The target is a DUF4219 domain-containing protein from Araneus ventricosus.

Target sequence: MDKLEYQAIEKLDASNYNSWCDDVRVILLEKDCWDIVQGTETSPAEGATAKEVRDYRLRKSRAYSIIYLNTEKTHQPLISDTEDARQAWEKLEQHFRPESRA

Starting antibody Fv, with heavy (H:) and light (L:) chains each numbered sequentially: VH: QVQLQQSGSEMARPGASVKLPCKASGDDFEFFSWHWVKQRHGHGPEWIGNILLLVDKINYAEKFKNKVTLTVDRSSRTVYMHLSRLTSEDSAVYYCTRRDFGDGMDYWGQGTSLTVSS VL: DILMTQTPLSLPVSLGDQASISCRSSQNLSFLGLDNYLEWYLQRPGQSPKLLIYKASNRASGVPDRFSGSGSGTDFTLKISRVEAEDLGIYYCFQYFKMTGTFGGGTKLEIK

In silico complex, binder last:
């Protein structure tokens, strides 16, 4: 498995939150990870095969890793207290969207 | 099936260094974090540190950051724990274990018994 | 550093008894009140630890439903509804917060 690289996307900093969200959402959709980030997919479906369970586990770790790797190193501490992609996404929103009523 | 292969026993002299391997047999090596745990005879386990492969991050418990270095050989799917300046306090069983994100450390090696004696 | 305190240190039981083990953390382990990054492990004599419970209350694959975890924030409990011989050993709580972990001191579940 290769390290995730998204060199065409500016890493998250204080000045680019809105465009970063749009770009990272596209990546997460392409990797079938957006529903995990949104919290609408929280477990494998009932009756899932072993392959489907494994696939979910890999996408779960990928979802978090995409968010982490696309965050500037100085801001990565904001999400290092969780392994959950949904929680990581919400923490960044709370920090970088001060007018939001999260 | 995931299996974590560790050496059974290691012997070392005080002041020396040792390199403990943990070889994983699965296909998903890079999607997990890989952890090390120390357990002295008659004591509870102590978490040492980990490597998160997808994000290239290595973390150490404060107690171990000047004793332990973790490295990885991705091609052989092997994580290594390097212990330096060994003392008798380093005599213990050392486990490697795999952590699924959010779901805990679900597979454990059988441990390497390290004996440090003169 | 997060301190994890377990009680009791030793819990003598008869087979078939209910058992209850407590773990207290020095810091709140929840996010937005939803998840608690608290795990329970069983170590049988001569064996590696085995994962029983993750995120405070979810049973790991293959763990019998007589094991249940509960609690939130700083106070957590593991219950065994009917102790069987295979349940004997030392139970450890474990927290994983900020990509680092800490084990509790352990509770030995043993026959009276």
């Amino acid at each position: 498995m290769d390290k995730l690289e998204y060199q065409a996307i500016e890493k998250l900093d204080a000045s680019n939150y809105n465009s970063w969200c749009d770009d990272v959402r596209v990546i997460l959709l392409e990797k079938d990870c957006w529903d995990i980030v949104q919290g609408t997919e929280t477990s494998p479906a009932e009756g899932a095969t072993a392959k489907e369970v494994r696939d979910y586990r890999l996408r779960k770790s990928r979802a978090y890793s995409i968010i982490y790797l696309n965050t500037e190193k100085t801001h990565q501490p904001l999400i290092s207290d969780t392994e959950d992609a949904r929680q990581a996404w919400e923490k960044l929103e709370q920090h970088f969207r001060p007018e939001s009523r999260a | 099936q995931v299996q974590l292969q560790q050496s059974g026993s290691e012997m070392a002299r005080p002041g020396a260094s040792v390199k403990l391997p943990c070889k994983a047999s699965g296909d998903d090596f890079e999607f997990f974090s890989w952890h090390w745990v120390k357990q002295r005879h008659g004591h509870g386990p102590e978490w040492i540190g980990n490597i998160l492969l997808l994000v290239d991050k290595i973390n150490y418990a404060e107690k171990f950051k000047n004793k332990v270095t973790l490295t990885v050989d991705r091609s052989s799917r092997t994580v290594y724990m390097h212990l330096s300046r060994l003392t008798s306090e380093d005599s213990a069983v050392y486990y490697c274990t795999r952590r699924d994100f959010g779901d805990g450390m679900d597979y454990w090696g059988q441990g390497t018994s390290l004996t440090v004696s003169s | 550093d997060i301190l994890m305190t377990q009680t009791p240190l030793s819990l003598p039981v008869s087979l078939g008894d209910q058992a209850s083990i407590s773990c207290r953390s020095s810091q709140n382990l929840s996010f937005l009140g939803l998840d608690n990054y608290l795990e329970w492990y069983l170590q049988r004599p001569g064996q590696s630890p085995k994962l029983l419970i993750y995120k405070a209350s979810n049973r790991a694959s293959g763990v019998p439903d007589r094991f249940s975890g509960s609690g939130s924030g700083t106070d957590f409990t593991l219950k065994i509804s009917r102790v069987e011989a295979e349940d004997l050993g030392i139970y450890y709580c474990f927290q994983y917060f900020k990509m680092t972990g800490t084990f509790g001191g352990g509770t030995k579940l043993e026959i009276k």

Every structure and binding outcome here is a computed prediction, with no affinity measurement behind it.

## Trial 1: H:F101K

In CDR-H3, H:F101 rests against target residues S61, Y64 and E83 (unprefixed residues are always the target's), and its backbone hydrogen-bonds to K60. Does H:F101K render the binder less effective at binding?

Prediction: Yes, less effective. No reliable bound arrangement emerges. Lysine probably fills the space less well than a ring, and brings positive charge near K60.

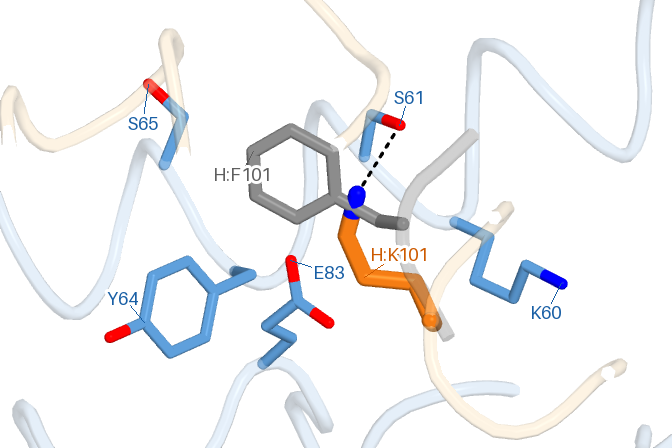
H:F101K near K60, S61, Y64 and E83, with the old side chain gray, the new one orange and target residues blue. Here and below, any dashes link polar atoms that lie close in one sampled model; some don't hold up in repeat predictions, and the text doesn't count them.

## Trial 2: L:Y96R

L:Y96, in CDR-L3, lies against E83. What is the net effect on binding of L:Y96R?

Prediction: A net gain. Arginine forms a salt bridge with E83, and this charge pairing plausibly outweighs the polar contacts lost elsewhere. The variant becomes the parent sequence, the best so far and the base for further edits.

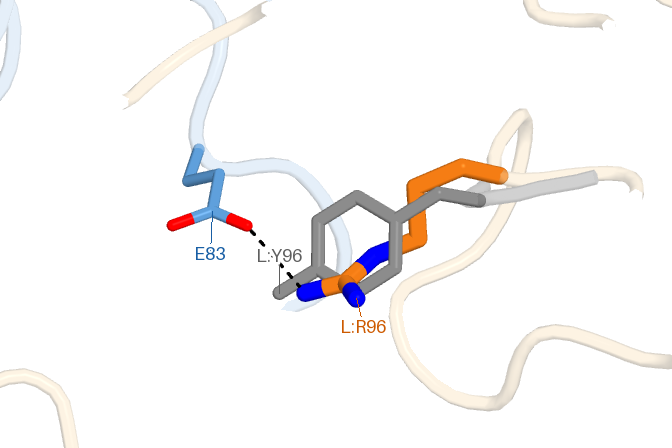
L:Y96R beside E83, with the old binder laid onto the new pose.

## Trial 3: H:L52F, H:K57M, H:D103F

In CDR-H2, H:L52 touches Y64 and H:K57 grazes Y68 and S80, while H:D103 pairs with K60. Would H:L52F, H:K57M and H:D103F be worth keeping together?

Prediction: No, binding declines sharply. The complex is too uncertain to read contacts from, and no single edit can be blamed.

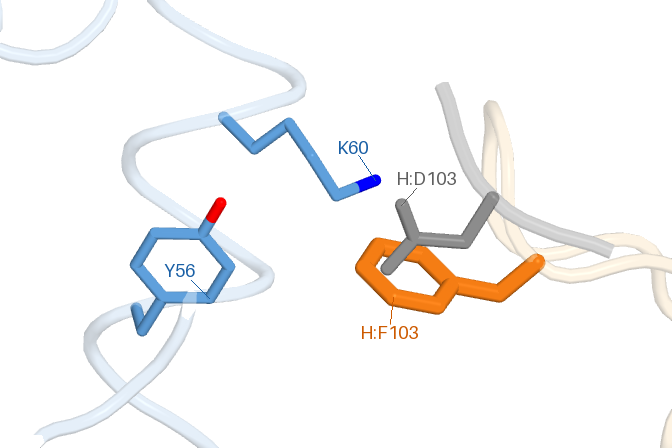
H:D103F near Y56 and K60.

## Trial 4: H:R99Y, H:D103F, L:L34Y

In CDR-H3, H:R99 and H:D103 form salt bridges with E83 and K60 respectively. L:L34, in CDR-L1, touches R86. Do H:R99Y, H:D103F and L:L34Y make the binder less effective?

Prediction: No, more effective. H:F103 lies against Y56, R57 and K60, L:Y34 stays on R86, and H:Y99 makes no lasting contact. Rings suit the long aliphatic stems of arginine and lysine, which may explain the gain, though the credit cannot be divided. All three edits join the parent sequence.

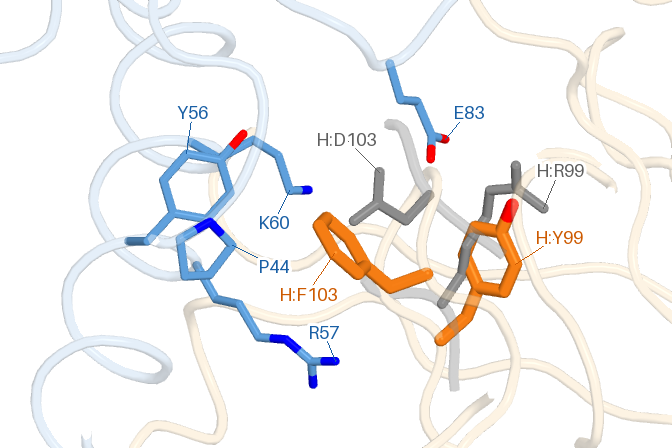
H:D103F and H:R99Y with Y56, R57, K60 and E83.

## Trial 5: H:F103Y, H:D106R, L:F31L

H:F103 covers Y56, R57 and K60, H:D106 pairs with R57, and L:F31 touches Q87 and E90. How does binding change with H:F103Y, H:D106R and L:F31L?

Prediction: A large net loss. The binder shifts, H:Y103 only skims K60, H:R106 has no stable partner, and L:L31 meets E90 and K91. Reversing the charge opposite R57 is one likely contributor.

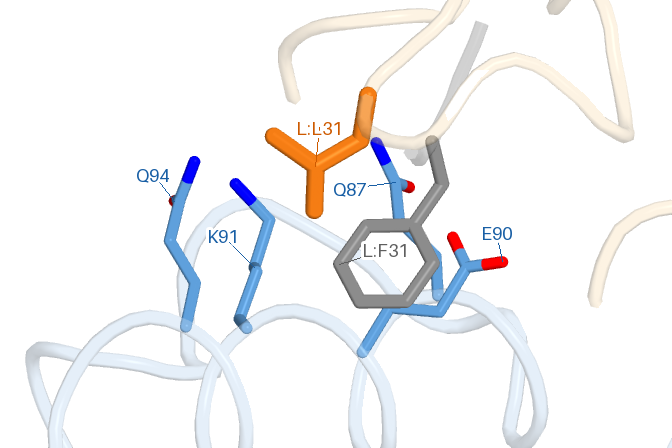
L:F31L near Q87, E90 and K91, with the old binder laid onto the new pose.

## Trial 6: H:F31Y, H:D100F, L:Y37W

H:F31, in CDR-H1, touches L58 and bonds through its backbone to S61. H:D100 bridges R57 and K60, and L:Y37 hydrogen-bonds to Q87. Are H:F31Y, H:D100F and L:Y37W worth adopting?

Prediction: No, binding declines. H:Y31 keeps the old contacts and adds K3, but H:F100 merely leans on R57, and L:W37 trades its bond for contact with D84. Removing the acid between two basic residues is probably costly.

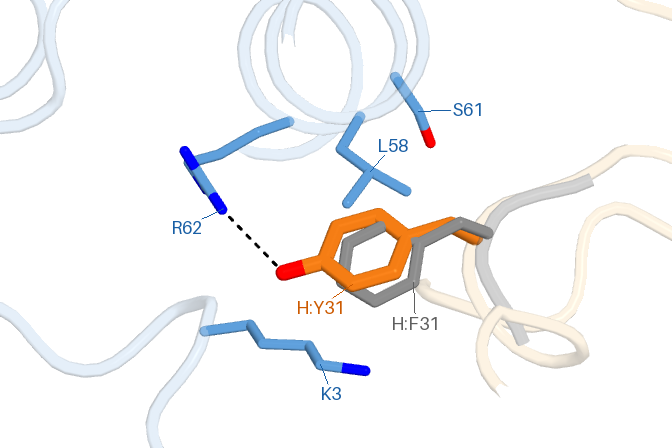
H:F31Y among K3, L58, S61 and R62.

## Trial 7: H:N50H

H:N50, in CDR-H2, hydrogen-bonds to E83. Does H:N50H leave the binder less effective?

Prediction: Yes, far less effective. Histidine keeps the bond, but H:K57 and H:N59 lose their links to E83. The bulkier ring may crowd its neighbours.

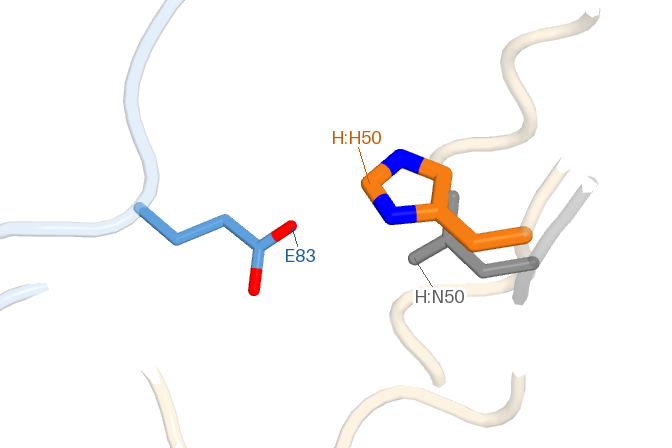
H:N50H beside E83.

## Trial 8: H:D28Q, H:F31I, H:F101R

H:D28 pairs with R54 and touches L58, H:F31 contacts L58 and S61, and H:F101 contacts K60, E83 and D84. What is the net effect of H:D28Q, H:F31I and H:F101R?

Prediction: A net loss. The binder moves, and H:Q28 bonds to the R54 backbone as H:D27 takes over the salt bridge. H:I31 meets R57 and L58, and H:R101 lies against Y64 and E83. As in trial 1, a positive side chain may be a poor substitute for H:F101, though it is not isolated here.

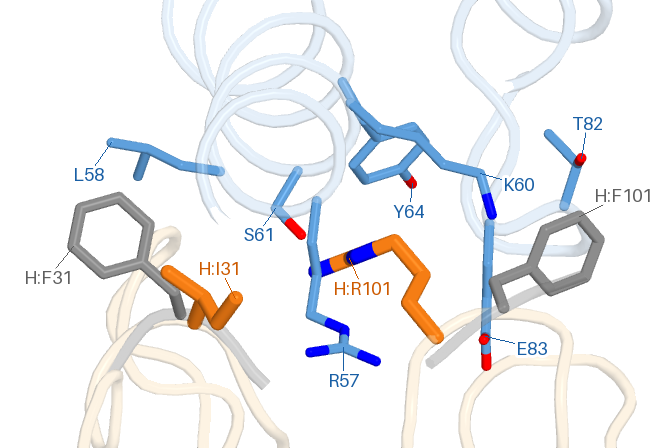
H:F101R and H:F31I with R57, L58, K60, Y64 and E83.

## Trial 9: H:F31E, H:N59H, H:F103E

H:F31 sits on L58, H:N59 hydrogen-bonds to E83, and H:F103 spans Y56, R57 and K60. Would H:F31E, H:N59H and H:F103E be worth keeping?

Prediction: No, binding declines. H:E31 stays on L58 and bonds to S61, H:H59 switches to the S80 backbone, and H:E103 bonds to Y56 and pairs with K60. These polar links apparently do not repay the loss of two rings.

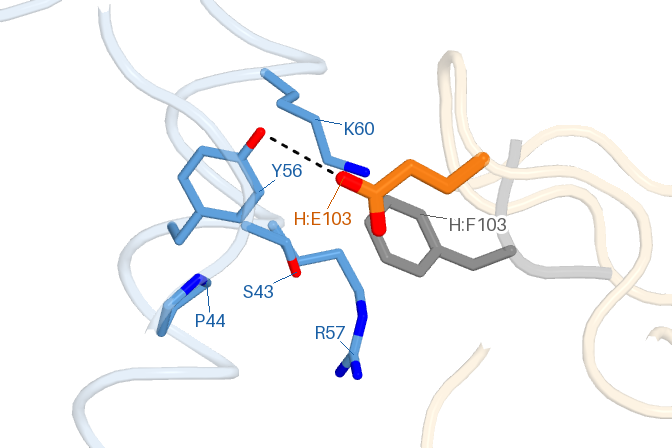
H:F103E near Y56, R57 and K60.

## Trial 10: H:L52F, L:L32Y

H:L52 touches Y64 and E83, while L:L32, in CDR-L1, only brushes E90 and Q94. Do H:L52F and L:L32Y make binding less effective?

Prediction: No, more effective. H:F52 keeps the same partners, L:Y32 settles on E90, and H:K57 gains hydrogen bonds to Y64 and the T82 backbone. The larger rings probably fill the interface better. H:N50, H:K57 and H:N59 lose their links to E83, so such losses alone seem not to explain trial 7. Both edits enter the parent sequence.

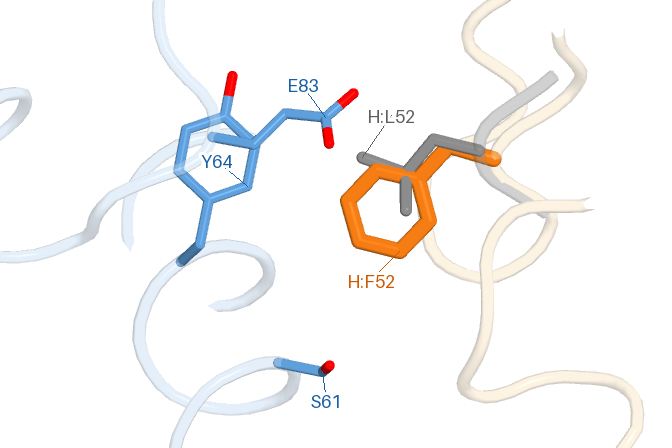
H:L52F near S61, Y64 and E83.

## Trial 11: H:D28L, H:L54I, H:D106N

H:D28 and H:D106 pair with R54 and R57 respectively, and H:L54 rests on S61 and S65. What is the net effect of H:D28L, H:L54I and H:D106N?

Prediction: A large net loss. H:I54 keeps its partners, H:L28 rests on R54 and L58, and H:N106 scarcely reaches R57. H:D27 picks up R54, but H:D100 lets go of K60. Removing two acids from this basic patch is the likeliest cause.

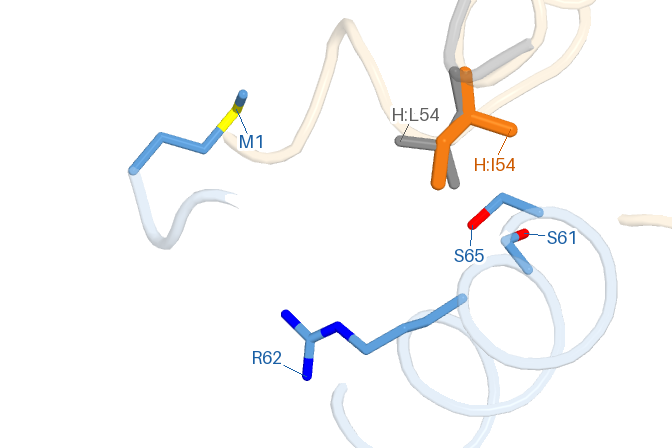
H:L54I near S61, R62 and S65.

## Trial 12: H:N50H, H:K57M

H:N50 now only grazes E83. H:K57 lies on Y68 and hydrogen-bonds to Y64 and the backbones of S80 and T82. Are H:N50H and H:K57M worth keeping?

Prediction: No, binding declines. H:H50 remains marginal, while H:M57 touches Y68 and S80 without lysine's hydrogen bonds. Given trial 7, histidine alone could account for the loss.

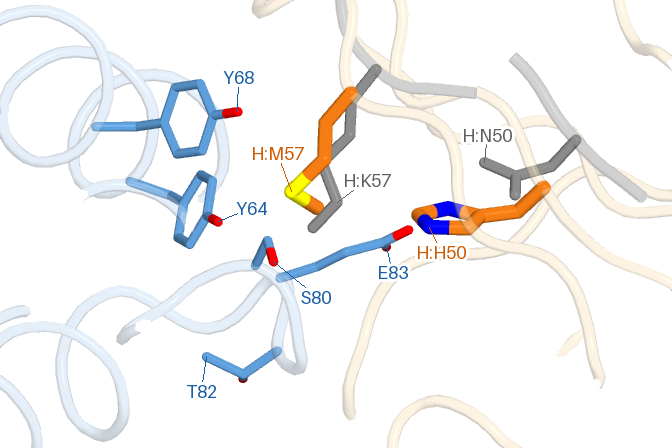
H:K57M and H:N50H with Y64, Y68, S80, T82 and E83.

## Trial 13: H:F32I, L:Y34R, L:K98R

H:F32 touches L58, L:Y34 lies against and bonds to R86, and L:K98 pairs with D81 near K91. Do H:F32I, L:Y34R and L:K98R render the binder less effective?

Prediction: Yes, less effective. L:R98 behaves like lysine, but H:I32 loses L58 and H:D28 loses R54 and L58. L:R34 pairs with E90 while sitting against the like-charged R86. Both repulsion and a loosened CDR-H1 could contribute.

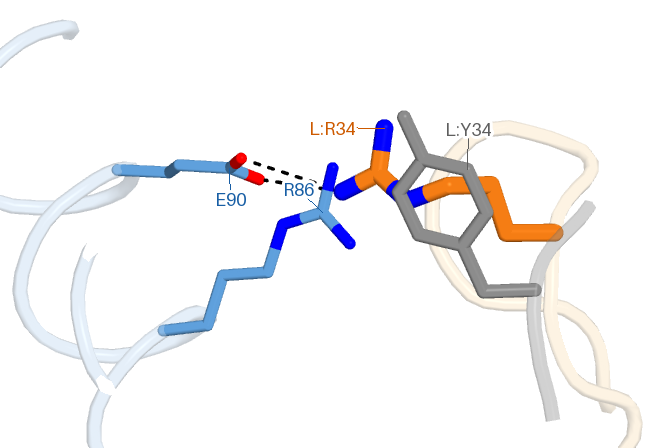
L:Y34R near R86 and E90.

## Trial 14: H:N50H

H:N50 still has only slight contact with E83. What is the net effect of H:N50H alone on the current parent sequence?

Prediction: A net loss. Histidine also just skims E83, so the contacts offer no explanation. Crowding within the binder would fit this result as well as trials 7 and 12.

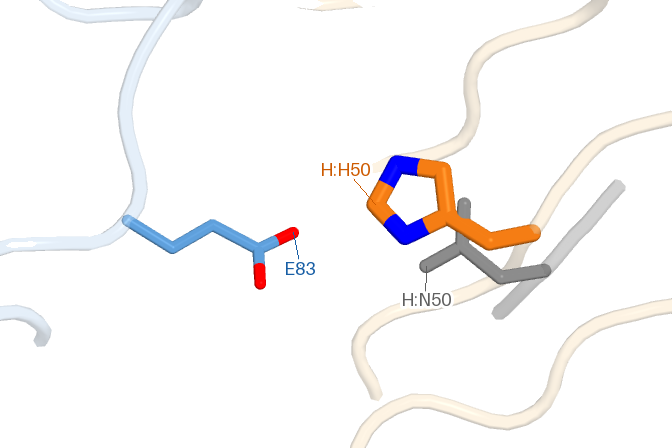
H:N50H near E83.

## Trial 15: L:Y32G, L:K55S

L:Y32 rests on E90, and L:K55, in CDR-L2, brushes T42. Would L:Y32G and L:K55S be worth adopting?

Prediction: No, binding declines. Neither new residue holds a target contact, and H:D100 loses its salt bridge to K60. Glycine probably uncovers E90 and makes the loop more flexible.

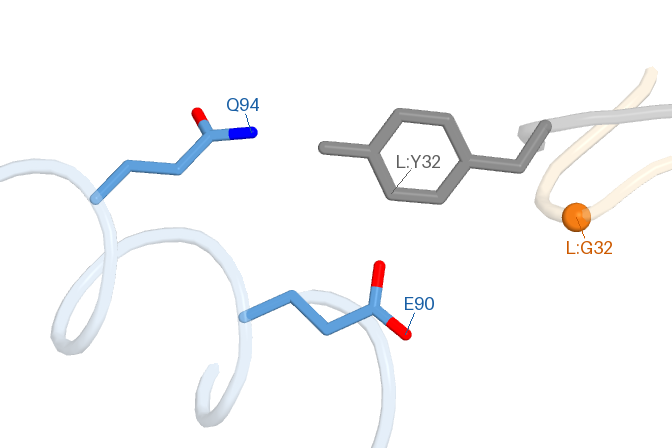
L:Y32G near E90 and Q94.

## Trial 16: H:F32I, H:K57Q

H:F32 lies on L58, and H:K57 engages Y64, Y68, S80 and T82. Do H:F32I and H:K57Q make the binder less effective?

Prediction: Yes, far less effective. H:I32 only grazes S61, and H:Q57 retains just the bond to the S80 backbone. As in trial 13, H:D28 loses R54, although H:D27 steps in. The H:F32 ring may therefore help position CDR-H1, while glutamine gives up contact with Y68.

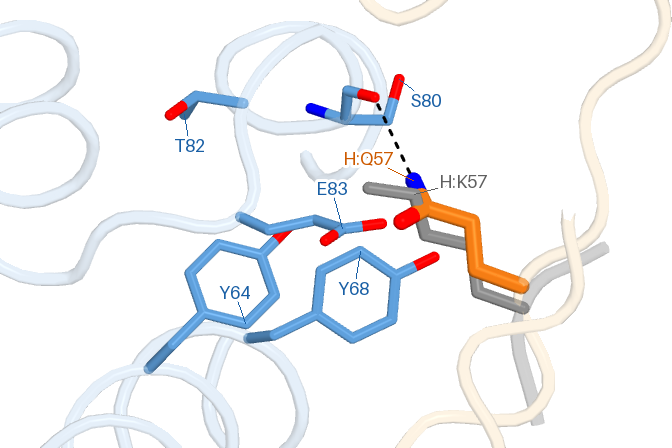
H:K57Q near Y64, Y68, S80 and T82.

## Trial 17: H:K57M, L:R96Y

H:K57 rests on Y68 and bonds to Y64, S80 and T82, while L:R96 pairs with E83. What is the net effect of H:K57M and L:R96Y?

Prediction: Essentially no net effect. H:M57 lies against Y64, Y68 and S80, and L:Y96 hardly reaches E83. New CDR-L1 contacts with D84, R86 and Q87 may offset the lost polar bonds. The parent sequence is unchanged.

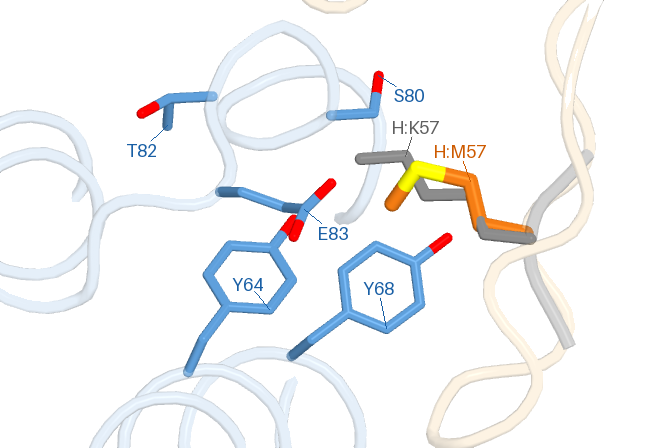
H:K57M near Y64, Y68, S80 and T82.

## Trial 18: H:F52N, H:V55Q, H:D106E

H:F52 touches Y64 and E83, H:V55 nestles among Y64, S65, Y68 and L69, and H:D106 pairs with R57. Are H:F52N, H:V55Q and H:D106E worth keeping?

Prediction: No, binding declines sharply. H:E106 keeps the salt bridge, H:N52 bonds to E83, and H:Q55 bonds to Y64 and the S80 backbone. However, the binder shifts and H:K57 loses Y64, Y68 and S80. Polar amides probably suit this largely hydrophobic patch poorly.

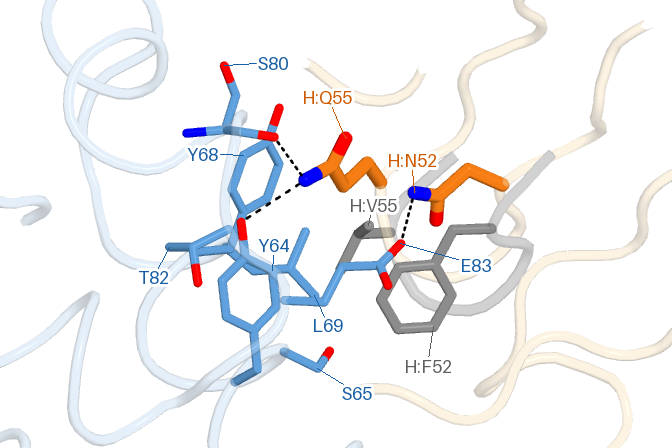
H:V55Q and H:F52N with Y64, Y68, L69, S80 and E83.

## What the target wants

The best design comes from trial 10 and carries H:L52F, H:R99Y, H:D103F, L:L32Y, L:L34Y and L:Y96R. It is predicted to bind far better than the start, with moderate confidence in the modelled interface.

Final sequence: VH: QVQLQQSGSEMARPGASVKLPCKASGDDFEFFSWHWVKQRHGHGPEWIGNIFLLVDKINYAEKFKNKVTLTVDRSSRTVYMHLSRLTSEDSAVYYCTRYDFGFGMDYWGQGTSLTVSS VL: DILMTQTPLSLPVSLGDQASISCRSSQNLSFYGYDNYLEWYLQRPGQSPKLLIYKASNRASGVPDRFSGSGSGTDFTLKISRVEAEDLGIYYCFQRFKMTGTFGGGTKLEIK

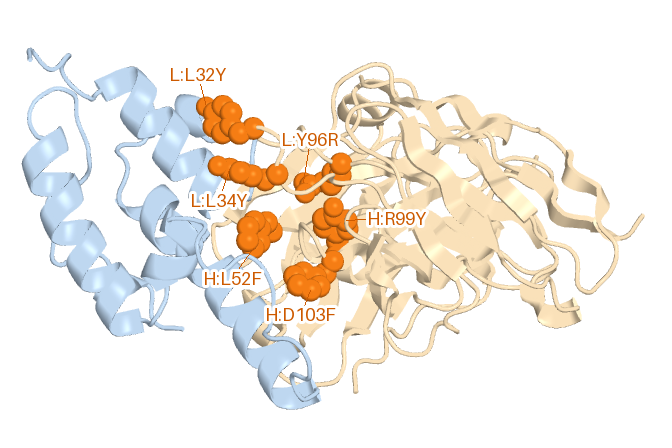
The final complex, with the target pale blue, the binder pale orange and side chains that differ from the start as orange spheres.

The predictions favor acids at H:28, H:100 and H:106, facing the basic R54, R57 and K60. Around these they favor phenylalanine: H:31 and H:32 on L58, H:103 across Y56, R57 and K60, and H:101 beside E83 and D84. The surface from S61 to L69 appears to suit hydrophobic side chains at H:52, H:54 and H:55, with a long lysine or possibly methionine at H:57.

On the light chain, the predictions favor rings at L:31, L:32 and L:34 against R86, Q87 and E90, and positive residues at L:96 and L:98 for E83 and D81. Arginine at L:96 helps early but appears replaceable in one later combination.

They disfavor histidine at H:50, positive charge at H:101, removing the acids opposite R57, and trading well-seated hydrophobic residues for smaller or polar ones. Only the H:50, H:101 and L:96 preferences rest on single edits; the rest are inferred from combinations and modelled contacts.